The binder, an antibody Fv, covers a helix and the neighbouring loops and strands of an antibiotic biosynthesis monooxygenase from Nitrososphaera. This surface mixes acidic, basic and hydrophobic side chains. All structures and binding outcomes here are computed predictions, and none comes from an experiment.

Target: MALADQLVEKRALLEGMVFVAIADIELKKGKEEEFKKWFLQSNRVLARQDGFIARKLLKSPNGSQHRIMVIMESKEAFAKMHTTSEHAKLHTEALAFMARPPKISAYDSVS

Starting design: VH: EVKLEESGGGLVQPGGSMKLSCVASGFNFEYYVMNWVRQSPEKGLDWVAEIWSKVLNYVTHYAESVKGRFTISRDDSKNSVYLQMNNLRPEDTGIYYCTPYSTEESYWGQGTLVTVSA VL: DVVMTQTPLSLPVSLGDQASISCRSSQSLQFRNGNNDLHWFLQKPGQSPKLLIYKASNRASGVPERFSGSGSGTDFTLKISRVEAEDLGVYFCSQGKRSPQTFGGGTKLEIK

Here is the predicted structure of the unmutated complex.
Amino acid sequence: MALADQLVEKRALLEGMVFVAIADIELKKGKEEEFKKWFLQSNRVLARQDGFIARKLLKSPNGSQHRIMVIMESKEAFAKMHTTSEHAKLHTEALAFMARPPKISAYDSVS
Amino acid sequence: EVKLEESGGGLVQPGGSMKLSCVASGFNFEYYVMNWVRQSPEKGLDWVAEIWSKVLNYVTHYAESVKGRFTISRDDSKNSVYLQMNNLRPEDTGIYYCTPYSTEESYWGQGTLVTVSA
Amino acid sequence: DVVMTQTPLSLPVSLGDQASISCRSSQSLQFRNGNNDLHWFLQKPGQSPKLLIYKASNRASGVPERFSGSGSGTDFTLKISRVEAEDLGVYFCSQGKRSPQTFGGGTKLEIK
């Protein structure tokens, strides 16, 4: 793929309005590395969903706080993803790593 | 097996009130956006209201024609969605369906008829 | 809101004819992965709508092969290769990409 084509594709991915969901999560003690492995595999499953753009596991640079950031083309696509059997299975598996249910906040892009 | 059972319709005079109910089964109801859609001979299928999942804070939206008069709500523990309709008008007449926001399988019940007539 | 425009509003046919119904949306229904969030329903008299085609081109379970959907972006077509009596009724397109879900005005497939 020519460099110009890659730049056009990258620009297209960043253009347009997006929906961002952020989950504050607390992992059980000693589960961080296993969760990271699970998370990478789970992204491969979820990447096939309509409207999926990206899903990232974040950690505070100065602490132990973890967050999951999900970027979708729309909140409708995010809502539809939650209705799939693949997502339901992954959600149940994720909860097994967590000390308490995640707290989710959501944002529409404004630019 | 997905099932949707709408109820609560009937005959009502203009200006009256009515509450519709829908009980769902066969899917993980709490994760779905739920809609009310109505059908009339004059307008065909016409979206009325939606209520989003708990994850999205139960956000609601309404068609402009019903805003301020209708209220959608849900009870995830009963797999139920409701539509409170106030100040009913003749143009609100139709068959009301509750539908999940999913299109890969047919998720329509039989509907409940609302007739607003003097 | 995404406006869905269906043509024709009435489609008289003889049994065995090919039928073609058009649906146009005011905004693209295509996701970045190429899938289109455009769906077709058939409503027979006295019945609730039934899903016929999902994501523009996929037949729902139990739908005969004579039904096919095509198109992308803003322009979509439903074709019936050989109309049978059981195919008569009103056809609706719908979109679910953007809230609220919206529907075409319907196409009545009826005997000449």

HC and LC mark the binder's heavy and light chains, each numbered sequentially, and unprefixed residues are the target's. Each candidate is built from and compared with the reference, the best design so far.

## Candidate 1

LC F31->R replaces a CDR-L1 ring that packs against D50, G51 and E73. Predicted binding is greatly reduced, and no reliable pose emerges. Although arginine might seem to suit two acidic neighbours, this spot probably needs a flat, nonpolar surface.

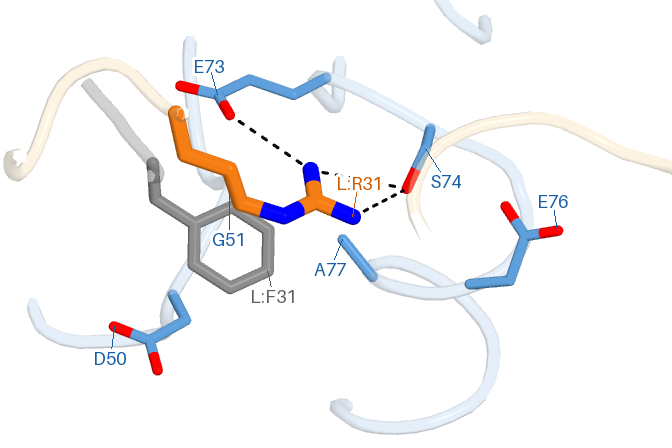
LC F31->R near D50, G51 and E73, with the old side chain gray, the new one orange and target residues blue. In every panel, a dashed line is a polar contact in that particular model; only those that persist from model to model count as bonds in the text.

## Candidate 2

LC K55->Y removes a salt bridge between CDR-L2 and D50. The candidate is inferior by the score. Tyrosine hydrogen-bonds to D50 and rests against it, but a neutral partner apparently cannot make up for the charge pair.

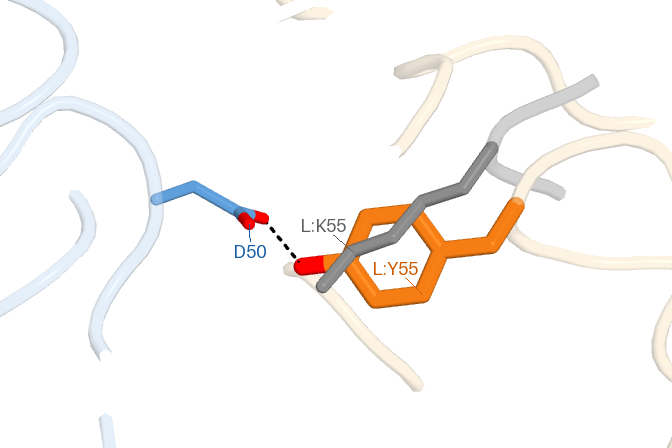
LC K55->Y beside D50.

## Candidate 3

HC Y101->T shrinks a CDR-H3 residue that lies against E76. Predicted binding is essentially unchanged, so the reference stands. Threonine touches K80 instead, suggesting that the ring's contact is replaceable.

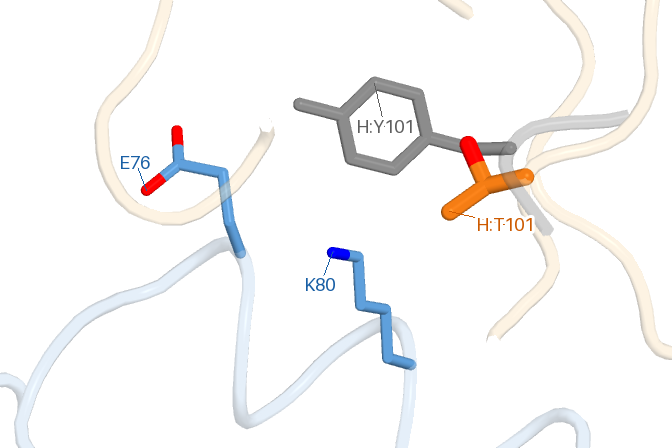
HC Y101->T with E76 and K80.

## Candidate 4

LC F31->L puts a branched aliphatic side chain in place of the ring covering D50, G51 and E73. The result is reduced predicted binding. Leucine keeps only the E73 contact. Elsewhere, HC W52 trades K75 for A106, and hydrogen bonds appear from HC N57 to P102 and from LC S99 to D108. Hydrophobicity alone seems insufficient without the ring's breadth.

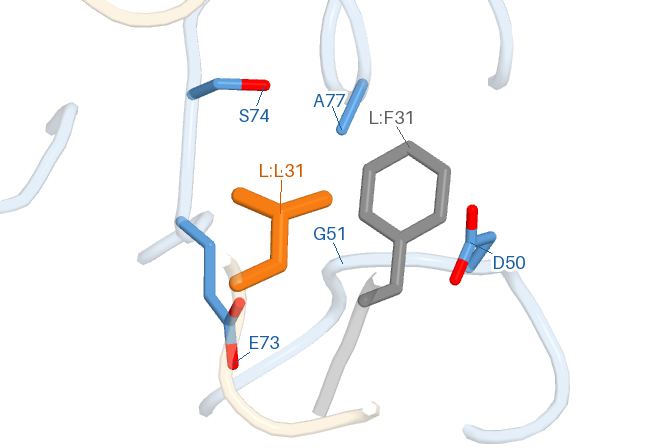
LC F31->L near D50, G51 and E73.

## Candidate 5

HC Y101->G/LC F31->R removes two rings, one on E76 and the other on D50, G51 and E73. The pair is far inferior by the score, and its pose is too uncertain to interpret. The LC substitution alone does similar damage, so the glycine's effect is unknown.

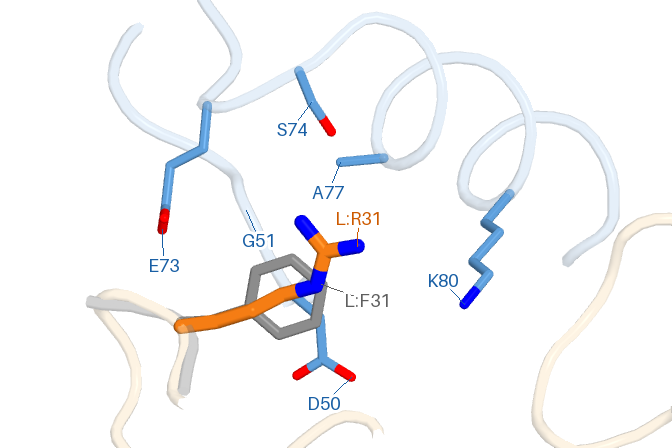
LC F31->R, laid onto the earlier design's pose, near D50, G51 and E73.

## Candidate 6

HC W52->Q replaces a bulky CDR-H2 residue in contact with K75, E76 and A79. Predicted binding is improved, and this candidate becomes the reference. Glutamine only grazes K75 and A79, but HC V55 now meets H82, HC L56 meets K75, and HC T103 meets K80. Removing the indole may let these loops settle closer to the helix.

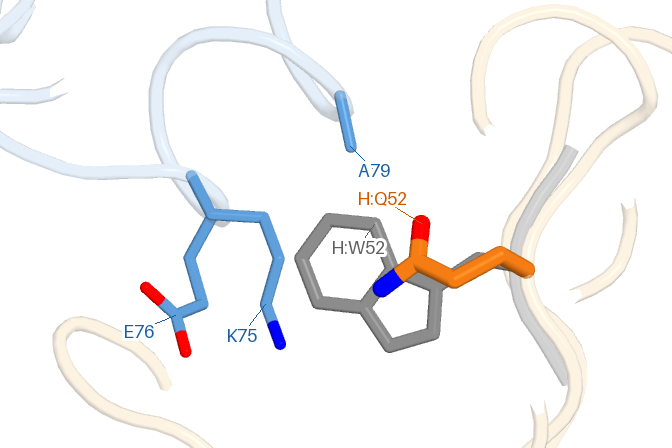
HC W52->Q with K75, E76 and A79.

## Candidate 7

LC R32->K alters a CDR-L1 residue that lies against I53 and E73 and hydrogen-bonds to E73 through its own backbone. By the score the two designs are about level, and arginine stays. Lysine loses I53, keeps both E73 interactions and hydrogen-bonds to the E15 backbone. Either long, basic side chain appears to serve.

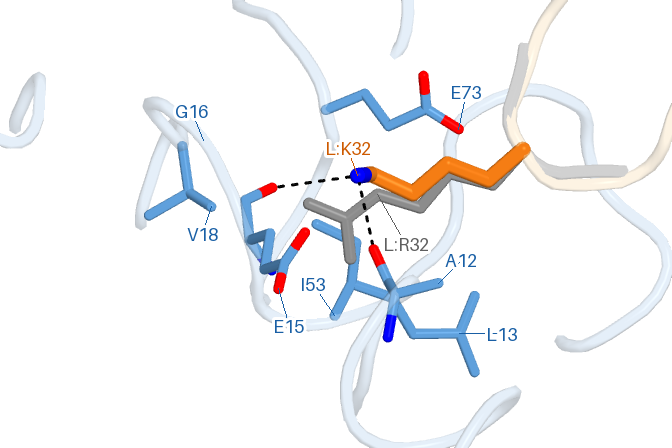
LC R32->K among E15, I53 and E73.

## Candidate 8

HC Y101->R replaces a tyrosine that, in the current reference, rests on K80. This candidate is superior by the score and is carried forward. Arginine sits near the like charge of K80, so its own contacts do not explain the gain. The benefit may be indirect, since LC R98 gains a hydrogen bond to the E73 backbone and LC S99 gains one to E76.

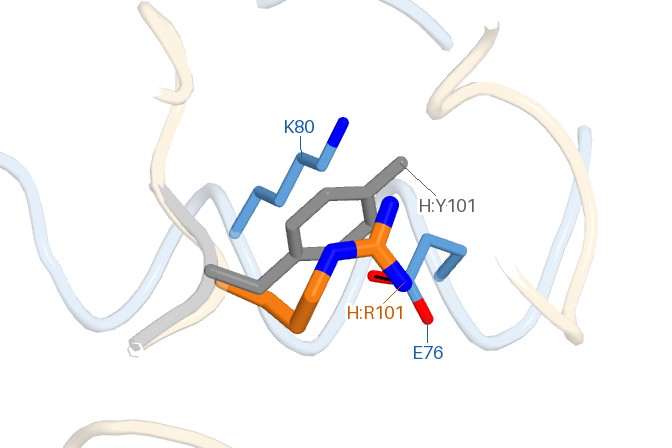
HC Y101->R with E76 and K80.

## Candidate 9

HC R101->T takes away the positive charge next to K80. Predicted binding is reduced, so arginine remains. Threonine packs against K80, as it did in candidate 3. Both neutral residues thus trail arginine, although the local contacts do not show why.

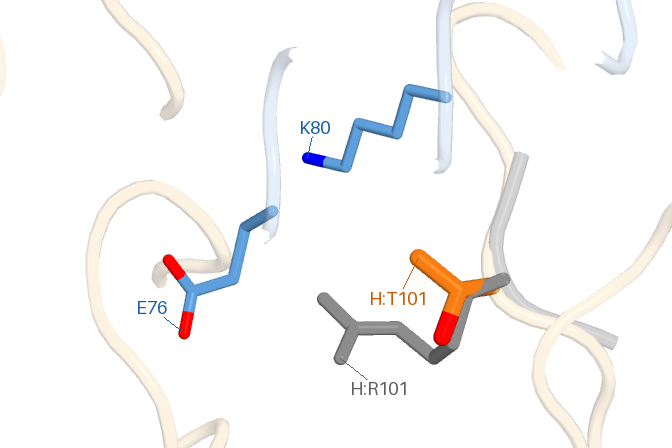
HC R101->T with E76 and K80.

## Candidate 10

HC Y31->K/LC K97->Y changes a CDR-H1 residue that skims A79, H82, T83 and H91, and a CDR-L3 residue whose backbone hydrogen-bonds to S74. Together they improve predicted binding, giving a new reference. The lysine skims the same residues, while the tyrosine lightly touches E73, S74 and E76. HC V55 gains contact with I104, and LC R98 loses its bond to E73. These shifts offer no clear explanation, and neither substitution can be credited alone.

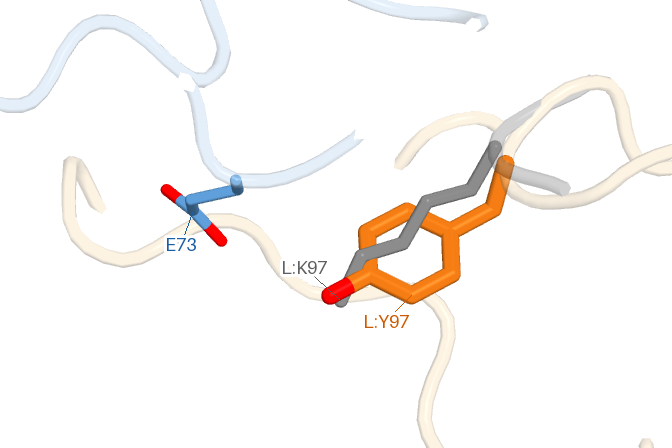
LC K97->Y beside E73.

## Candidate 11

HC Y32->F/LC S99->T alters a CDR-H1 ring on T83 and a CDR-L3 serine that touches E76 and hydrogen-bonds to it through both backbone and side chain. Predicted binding hardly moves, and the pair is not kept. Phenylalanine still covers T83, and threonine preserves both hydrogen bonds, so the tyrosine hydroxyl looks dispensable.

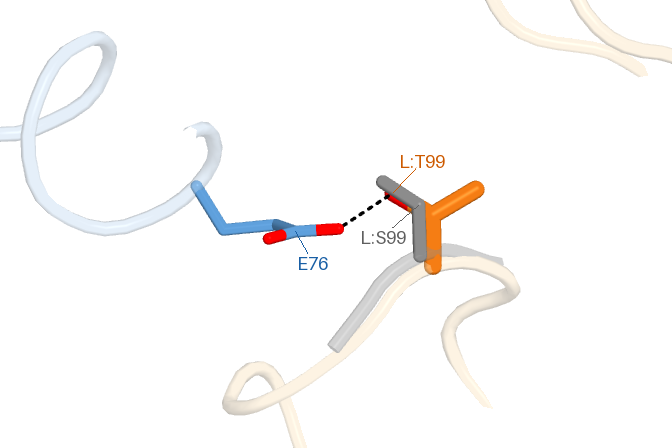
LC S99->T beside E76.

## Candidate 12

HC K31->Y/HC Y32->H changes the lysine that brushes A79, H82, T83 and H91, along with the ring on T83. The candidate roughly ties with the reference, which is retained. The restored tyrosine packs against H82 and histidine keeps T83, while HC V55 loses I104. This part of CDR-H1 seems tolerant, though the two effects could offset each other.

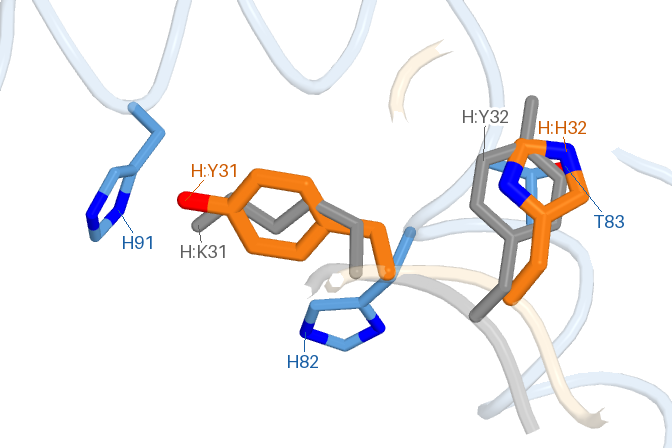
HC K31->Y/HC Y32->H with H82, T83 and H91.

## Candidate 13

HC S102->R enlarges a CDR-H3 residue that only just reaches K80 and T83. It proves inferior by the score. Arginine finds no lasting partner, the salt bridge from HC E105 to K80 disappears, HC R101 moves away from K80, and HC V55 loses I104. The added bulk and charge probably displace the loop.

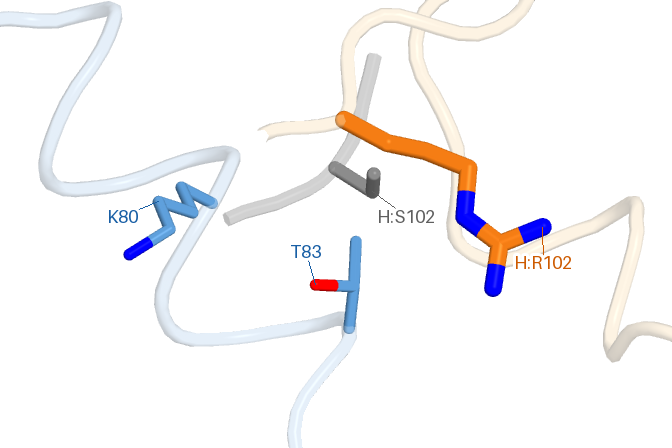
HC S102->R near K80 and T83.

## Candidate 14

LC F31->G strips away the side chain spanning D50, G51 and E73. Predicted binding is sharply reduced. Glycine scarcely reaches E73, and LC R32 loses its hydrogen bonds to the A12 and E15 backbones, although LC R98 regains its bond to E73. The ring likely both covers the patch and helps position CDR-L1.

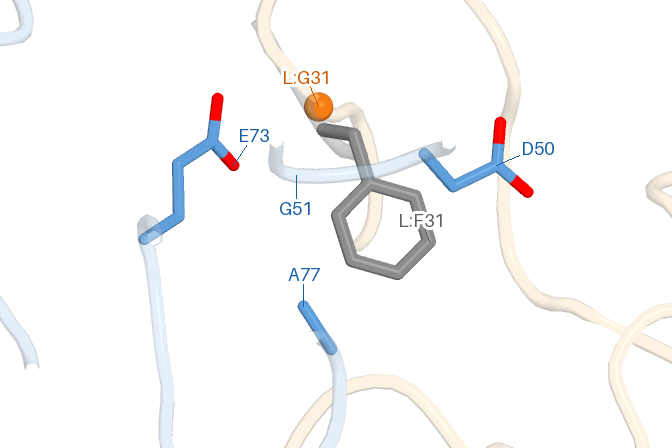
LC F31->G near D50, G51 and E73.

## The resulting design

The best design is candidate 10, carrying HC Y31->K/HC W52->Q/HC Y101->R/LC K97->Y. It is far superior to the start by the score, and its interface is modelled with confidence.

Final design: VH: EVKLEESGGGLVQPGGSMKLSCVASGFNFEKYVMNWVRQSPEKGLDWVAEIQSKVLNYVTHYAESVKGRFTISRDDSKNSVYLQMNNLRPEDTGIYYCTPRSTEESYWGQGTLVTVSA VL: DVVMTQTPLSLPVSLGDQASISCRSSQSLQFRNGNNDLHWFLQKPGQSPKLLIYKASNRASGVPERFSGSGSGTDFTLKISRVEAEDLGVYFCSQGYRSPQTFGGGTKLEIK

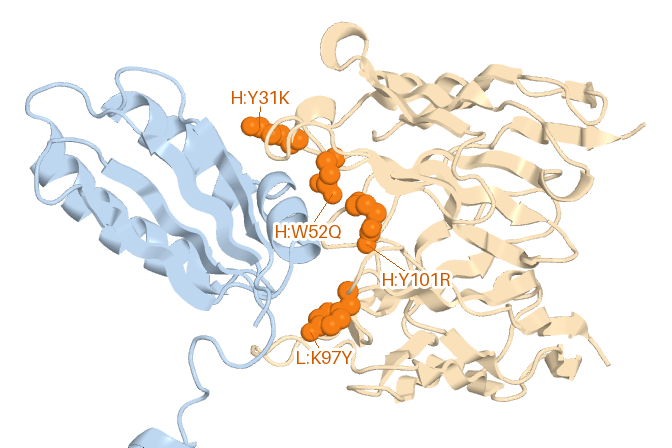
The final complex, with the target pale blue, the binder pale orange and side chains that differ from the start as orange spheres.

## What the target wants

Around D50, G51 and E73, the predictions favor phenylalanine at LC 31 and lysine at LC 55, with LC N33 and LC N35 also hydrogen-bonding to D50. LC 32 accepts arginine or lysine for reaching the backbone around E15.

Along the helix, they favor glutamine over tryptophan at HC 52, with nonpolar HC V55 and HC L56 against F78, and arginine at HC 101. In the final model, K80 pairs with acidic HC E105 and LC D37. A small hydroxyl residue at LC 99 suits E76, and several rings at HC 32 can cover T83.

The changes to avoid, by these predictions, are replacing the LC F31 ring with a charged, aliphatic or minimal residue, giving up the salt bridge to D50, and putting a large basic side chain at HC 102.